Biochemist: Which surface of the target, a flowering-plant dihydroorotate dehydrogenase, does this nanobody cover?

The target sequence is: MASEDGVSKAEEFVYRISTANEWEELQKNGSVFGGELDKSSGFIHLSNLHQVQATLQNFFLNTKVDLYLLQIDAKKLGDGLVYEAMDGANSYPHFYGPSRSFSPLPLNAVTKAEKLSILDGRFKCSLLD

The starting nanobody is: QVQLVESGGGLVQAGDSLTLSCAASGRISSTAAMGWFRQHPGKEREFVASIIWNSGRTYYADSVKGRFTISRDDVKNMVYLQMNSLKPEDTAVYYCAALRHYYPPTSPSLYDYWGQGTQVTVSS

Predicted starting complex, target first:
């Protein structure tokens, strides 16, 4: 049987930048709807690995709460994982439920969770090395 | 759903100051960033300034740094652009825009909601 591993290694995982509270809720409840931006958008915002540092720098640099980087198995998100293209240069992974409904991100898709640290204005954890 | 309405444009002389305002309907806190963009005649929209809603971090185009300041009023759901030391080159239609994704906050093509624009004309 031919494997479906022909999908790019860059697409095996997607990433969620979570507050400590969001990560705690995900662990307690088995799923999480994310924050106000996700709820108002109607989908869970995710990142490819190469997008994570820029997103952290642009949107999270002055955050006063602890942050975690969650590594997520793209296969576990299935058809809910949709890449939406921007400028023709980049696409960003978004997680939807059936028929573009709003569904929570499942804990069983998370493969690693690492606390982010800040050193001299740069975010660090082993997933970003 | 966010609706954006700009105001404060007009005709001024070089060296003058002007403040643009952007009134948002709906919950502006549900945006990742708010931005000001401008469009010169016959040109594409270009980035002027943006502000990350939650953190207050600001970004500026090189051409306006030191002269323009973006700010916000969370209570009134307003975003402002203070423009000092205006030059004829600043003549453009200025647009307020909202970004509802974690995309780069300096790219006009990535913003989801746009106001109608307000004309700023700077005579020499």
């Amino acid at each position: 049987m031919a494997s479906e591993d022909g999908v790019s290694k860059a697409e095996e995982f997607v990433y969620r930048i979570s507050t400590a509270n969001e990560w705690e809720e995900l662990q307690k409840n088995g799923s999480v709807f994310g924050g106000e931006l996700d709820k108002s958008s109607g989908f869970i915002h995710l990142s490819n690995l190469h997008q994570v540092q820029a997103t952290l720098q642009n949107f999270f640099l002055n955050t006063k709460v602890d942050l975690y980087l969650l590594q997520i198995d793209a296969k576990k998100l299935g058809d809910g994982l949709v890449y939406e293209a921007m400028d023709g240069a980049n696409s960003y992974p978004h997680f939807y439920g059936p028929s573009r409904s709003f569904s929570p991100l499942p804990l069983n898709a998370v493969t690693k969770a690492e606390k982010l640290s800040i050193l001299d204005g740069r975010f660090k954890c082993s997933l970003l090395d | 759903q966010v609706q954006l309405v700009e105001s404060g444009g007009g005709l001024v002389q070089a060296g003058d100051s002007l403040t643009l305002s952007c009134a948002a309907s709906g919950r502006i806190s549900s945006t990742a960033a708010m931005g000001w963009f401008r469009q010169h005649p016959g040109k594409e929209r270009e980035f002027v300034a943006s502000i990350i809603w939650n953190s207050g971090r600001t970004y500026y185009a090189d051409s306006v740094k030191g002269r323009f300041t973006i700010s916000r009023d969370d209570v009134k759901n307003m975003v402002y652009l203070q423009m000092n030391s205006l030059k004829p080159e600043d003549t453009a239609v200025y647009y307020c825009a909202a970004l509802r994704h974690y995309y780069p906050p300096t790219s006009p093509s990535l913003y989801d909601y746009w106001g109608q624009g307000t004309q700023v004309t700077v005579s020499s």

Structural biologist: It covers two helical stretches, around target Leu37 and Phe59, the loop residues His45 and Phe60, and strands bearing Met86 and Tyr92. Numbering is sequential along each chain, with no antibody scheme. Every structure, gain, loss and tie here is a computed estimate rather than a measurement.

Biochemist: What comes of p.Thr31Leu with p.Ser107Gly? Binder Thr31 in CDR1 grazes target Leu37, and Ser107 in CDR3 has no lasting contact.

Structural biologist: The design ranks about level, so the start remains the working design. Leu31 also only grazes Leu37, and Gly107 stays free, suggesting that neither position contributes much here.

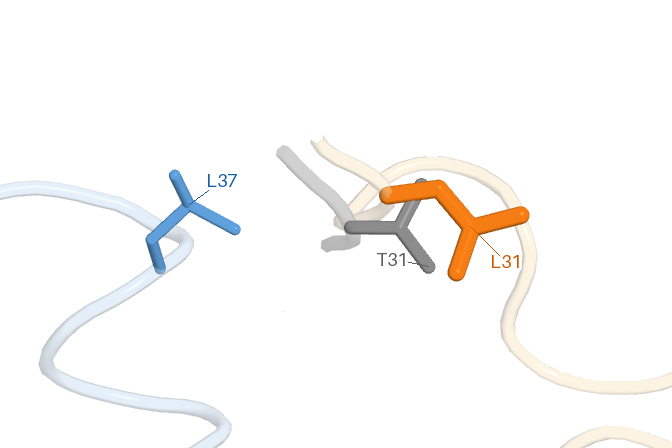
The change p.Thr31Leu beside target Leu37, with the old side chain gray, the new one orange and target residues blue. Throughout, dashed lines are the polar contacts of just the one model drawn; a bond that most other predictions lack is treated as absent in the text.

Biochemist: And p.Arg27Tyr with p.Ser109Asn? Arg27 in CDR1 forms a salt bridge with target Glu36, while Ser109 in CDR3 brushes target Asp87.

Structural biologist: The score is essentially unchanged, and neither is kept. Tyr27 finds no stable partner, and Asn109 brushes target Met86. The salt bridge appears dispensable.

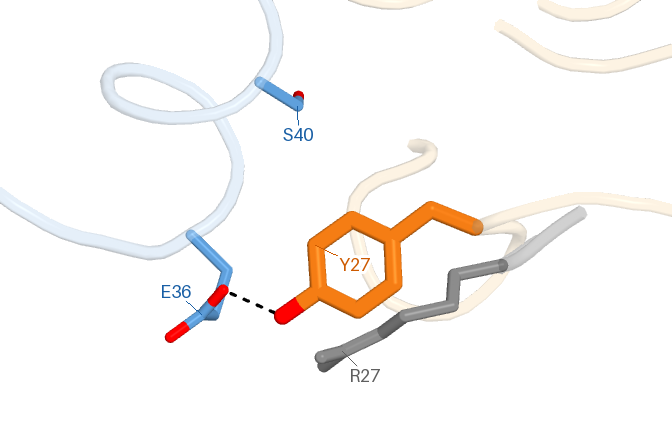
The change p.Arg27Tyr with target Glu36 and Ser40.

Biochemist: What about p.Tyr102Ser? This CDR3 tyrosine nestles among target Leu37, His45, Thr55, Phe59 and Phe60.

Structural biologist: It ranks far lower and is dropped. The nanobody cannot be placed reliably, so its new contacts are unknown. Serine is probably too small to fill that largely hydrophobic pocket.

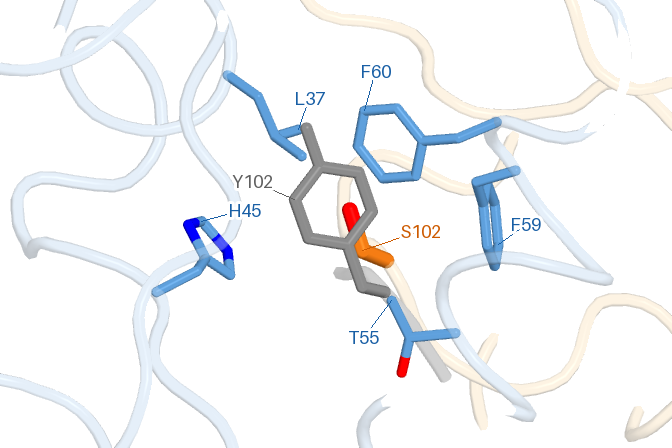
The change p.Tyr102Ser among target Leu37, His45, Thr55, Phe59 and Phe60.

Biochemist: How do p.Ala32Val and p.Ile52Gln fare together? Ala32 in CDR1 rests against target Leu37 and Phe59, and Ile52 in CDR2 also meets Phe59.

Structural biologist: The calculation disfavors the pair, which is discarded. No dependable pose emerges. Valine may crowd the site, or polar glutamine may suit the phenyl ring poorly, but their effects cannot be separated.

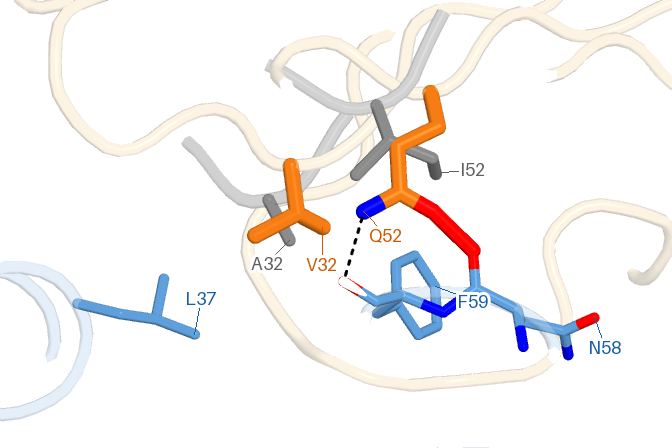
The changes p.Ala32Val and p.Ile52Gln with target Leu37, Asn58 and Phe59.

Biochemist: And p.Tyr103Phe, where the CDR3 ring lies against target Met86 and Tyr92?

Structural biologist: That is roughly a tie, so tyrosine stays. Phenylalanine keeps both contacts, suggesting that the hydroxyl adds little. The binder's Arg27 salt bridge disappears again without evident cost.

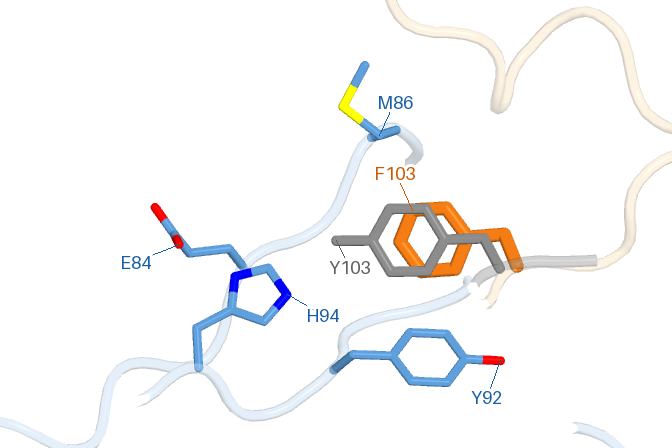
The change p.Tyr103Phe near target Met86 and Tyr92.

Biochemist: What of p.His101Ile with p.Tyr102Val? His101 in CDR3 touches target Phe43, and Tyr102 occupies its pocket.

Structural biologist: This design is far inferior by the score and is set aside. Its placement is uncertain. Valine is hydrophobic but probably lacks the ring's reach, though losing His101 may also matter.

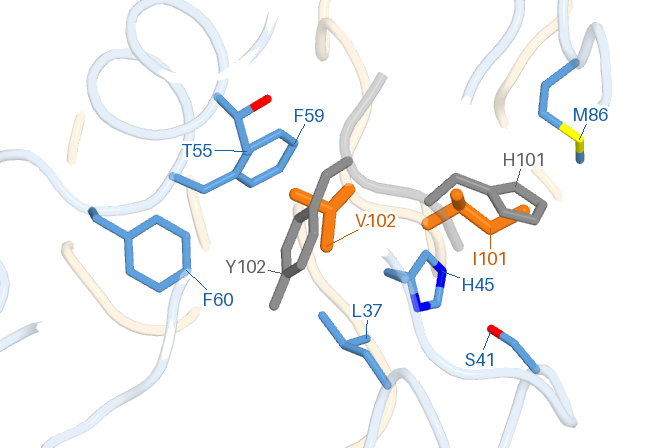
The changes p.His101Ile and p.Tyr102Val with target Leu37, His45, Phe59, Phe60 and Met86.

Biochemist: Suppose p.Arg27Leu accompanies p.Ile52Val, altering the partners of target Glu36 and Phe59, respectively.

Structural biologist: The ranking hardly moves, and the working design stands. Leu27 makes no persistent contact, while Val52 still meets Phe59. A smaller hydrophobic side chain seems adequate there.

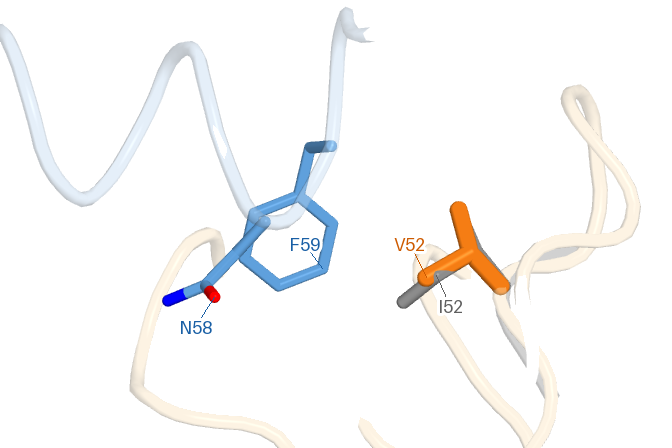
The change p.Ile52Val beside target Asn58 and Phe59.

Biochemist: What about p.Tyr102Phe with p.Tyr103Glu? These replace the pocket tyrosine and the ring against target Met86 and Tyr92.

Structural biologist: Together they rank far worse and are not kept. There is no trustworthy pose to inspect. Glutamate would put a charge against a mostly nonpolar patch, but the Tyr102 hydroxyl could also matter, so phenylalanine alone cannot be judged.

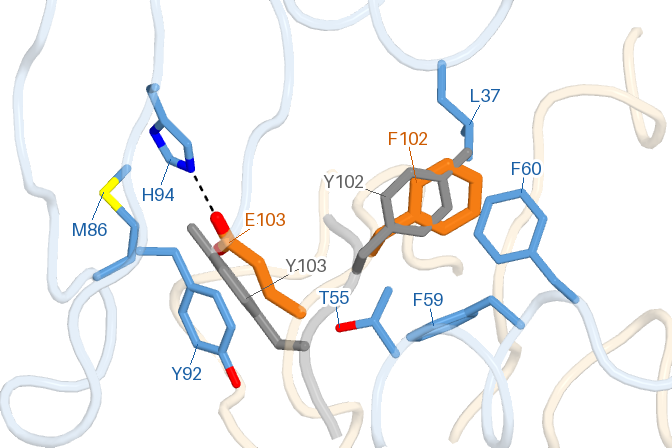
The changes p.Tyr102Phe and p.Tyr103Glu with target Leu37, Phe59, Phe60, Met86 and Tyr92.

Biochemist: And p.Ser30Met? The backbone of this CDR1 serine hydrogen-bonds to target Ser40.

Structural biologist: The calculation is indifferent, so serine remains. Met30 preserves the bond, as a backbone interaction allows, and also leans on Ser40, apparently to little benefit.

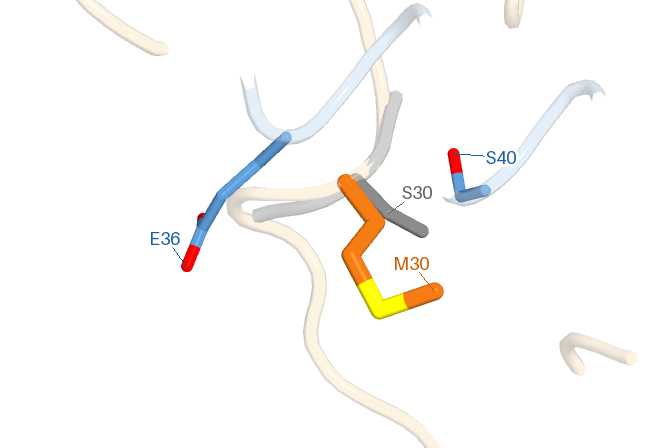
The change p.Ser30Met beside target Glu36 and Ser40.

Biochemist: What does p.Ser109Asp do, given the serine's glancing contact with target Asp87?

Structural biologist: It ranks about the same and is not adopted. Asp109 only skims target Met86, so it is probably too peripheral for its charge to count.

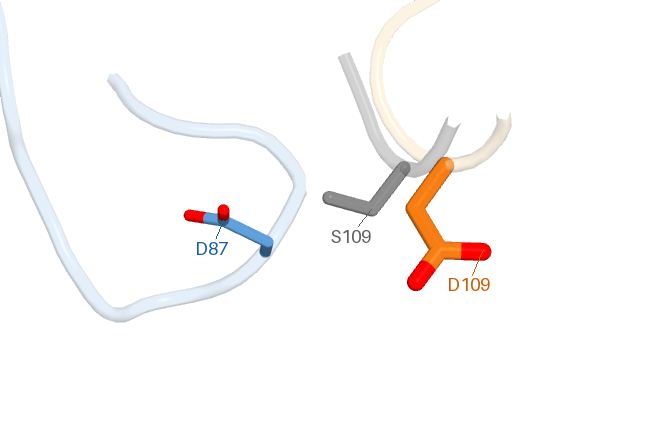
The change p.Ser109Asp near target Asp87.

Biochemist: How about p.Pro104Gly with p.Ser107Pro in CDR3? Pro104 lightly touches target Asn58 and Tyr92, and Ser107 has no regular partner.

Structural biologist: They are predicted to impair binding greatly and are dropped. The pose is unreliable. Removing one proline's rigidity and adding another's may reshape the loop carrying Tyr102, and either change could be responsible.

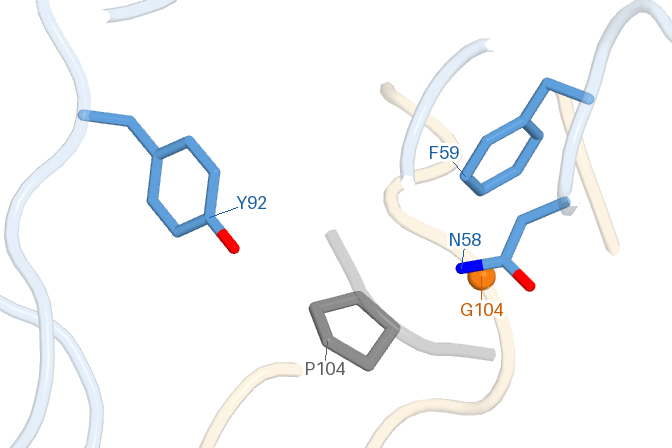
The change p.Pro104Gly, laid onto the earlier design's pose, with target Asn58, Phe59 and Tyr92.

Biochemist: And p.Thr31Val with p.Leu99Phe? Thr31 grazes target Leu37, while Leu99 in CDR3 sits against target Phe59.

Structural biologist: This ranks higher and becomes the working design. Neither new residue contacts the target steadily. Instead, binder Asn54 gains a hydrogen bond to the backbone of target Phe59 and packs against Phe59 and Phe60, while binder Ser30, Arg57 and Tyr59 lose hydrogen bonds. The pair may reseat the loops, but neither change can be credited alone.

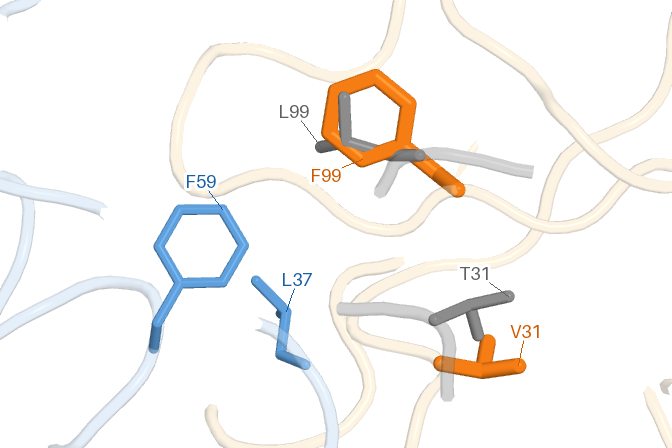
The changes p.Thr31Val and p.Leu99Phe with target Leu37 and Phe59.

Biochemist: On that background, what of p.Ser30Thr with p.Tyr102Arg? Ser30 now rests on target Glu36, and Tyr102 has the same pocket.

Structural biologist: The calculation strongly disfavors them, so both are discarded. No convincing pose results. Threonine's share is unknown, but charged arginine is probably a poor match for the pocket's leucine and phenylalanines.

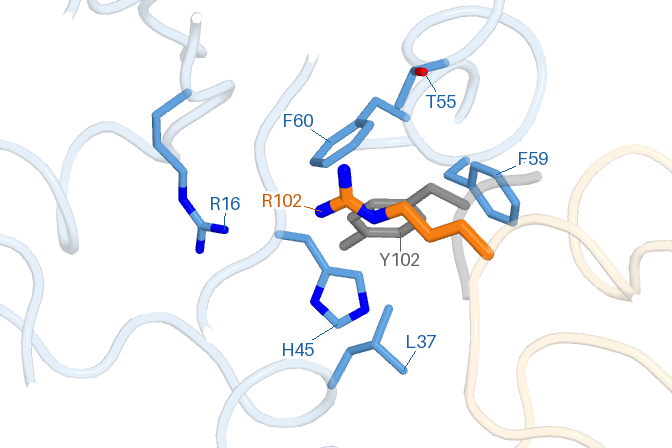
The change p.Tyr102Arg among target Arg16, Leu37, His45, Thr55, Phe59 and Phe60.

Biochemist: What about p.Ser29Leu in CDR1, where serine only just reaches target Glu36?

Structural biologist: It is superior by the score and is carried forward. Leu29 packs against Glu36, plausibly using its longer side chain to cover the glutamate's nonpolar stem.

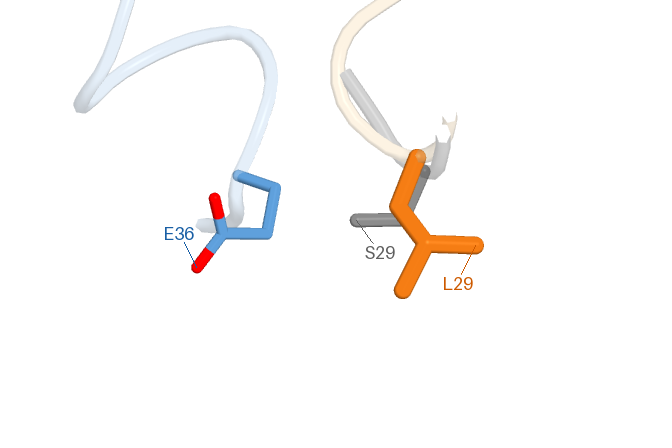
The change p.Ser29Leu beside target Glu36.

Biochemist: And p.Ala33Gly? That CDR1 alanine has no consistent contact with the target.

Structural biologist: It ranks far higher and joins the working design. Gly33 has no such contact either, but binder Ala32 now packs against target Leu37, and Phe99 against target Phe59. Binder Ser30 regains its backbone bond to target Ser40, while binder Arg100 loses a hydrogen bond to that serine. Removing the methyl may give neighboring residues room or flexibility to settle.

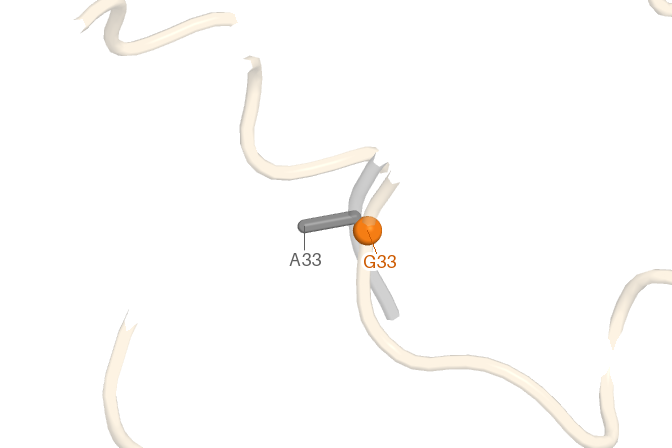
The change p.Ala33Gly, with no target residue close enough to draw.

Biochemist: How does p.Ala32Trp fare, with the alanine lying against target Leu37 and Phe59?

Structural biologist: It ranks far worse, so alanine stays. Trp32 retains both contacts and adds target Phe60, while binder Tyr103 loses target Asp87. The contacts do not readily explain so large a drop, though the bulky ring may strain the fit.

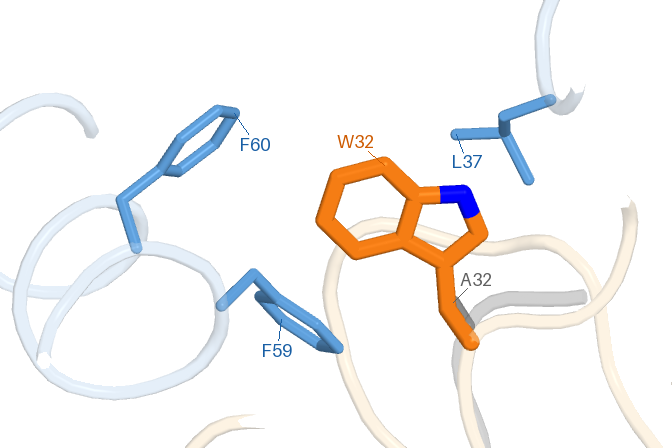
The change p.Ala32Trp with target Leu37, Phe59 and Phe60.

Biochemist: And p.Asn54His in CDR2? Asn54 now hydrogen-bonds to target Thr63 and the backbones of Phe59, Leu61 and Asn62, and packs against Phe59, Phe60 and Asn62.

Structural biologist: It is predicted to impair binding severely and is not kept. His54 still touches the phenylalanines, but the hydrogen bonds vanish, and binder Ser55 loses target Leu61. The ring probably cannot reproduce the amide's bonding geometry.

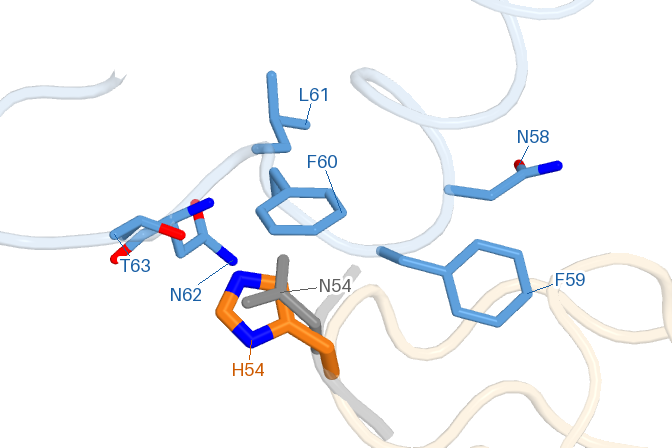
The change p.Asn54His along target residues Asn58 to Thr63.

Biochemist: Which design comes out best overall?

Structural biologist: The one carrying p.Ser29Leu, p.Thr31Val, p.Ala33Gly and p.Leu99Phe. It ranks far better than the start, and its interface is predicted with confidence.

Its sequence is: QVQLVESGGGLVQAGDSLTLSCAASGRILSVAGMGWFRQHPGKEREFVASIIWNSGRTYYADSVKGRFTISRDDVKNMVYLQMNSLKPEDTAVYYCAAFRHYYPPTSPSLYDYWGQGTQVTVSS

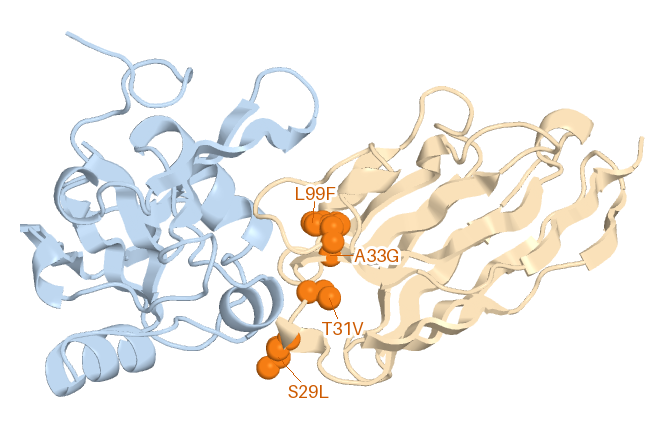
The whole final complex, with the target pale blue, the binder pale orange and side chains that differ from the start as orange spheres.

Biochemist: So what does this target want from a binder?

Structural biologist: The predictions favor tyrosine at binder position 102, in the pocket formed by target Leu37, His45, Thr55, Phe59 and Phe60, and asparagine at 54, bonding along the target from Phe59 to Thr63. Tyrosine or phenylalanine serves at 103, against target Met86 and Tyr92. Around target Phe59, they favor a small alanine at 32 and accept isoleucine or valine at 52. They also favor glycine at 33, leucine at 29, and Val31 with Phe99 as a pair. Binder positions 27 and 109 appear tolerant.

The calculations argue against tryptophan at 32, histidine at 54 and serine at 102. Every other design replacing Tyr102 also ranks far lower, though each carries a second change. Glutamate at 103, valine at 32 with glutamine at 52, and moving the CDR3 proline are likewise suspect, on evidence from paired changes only.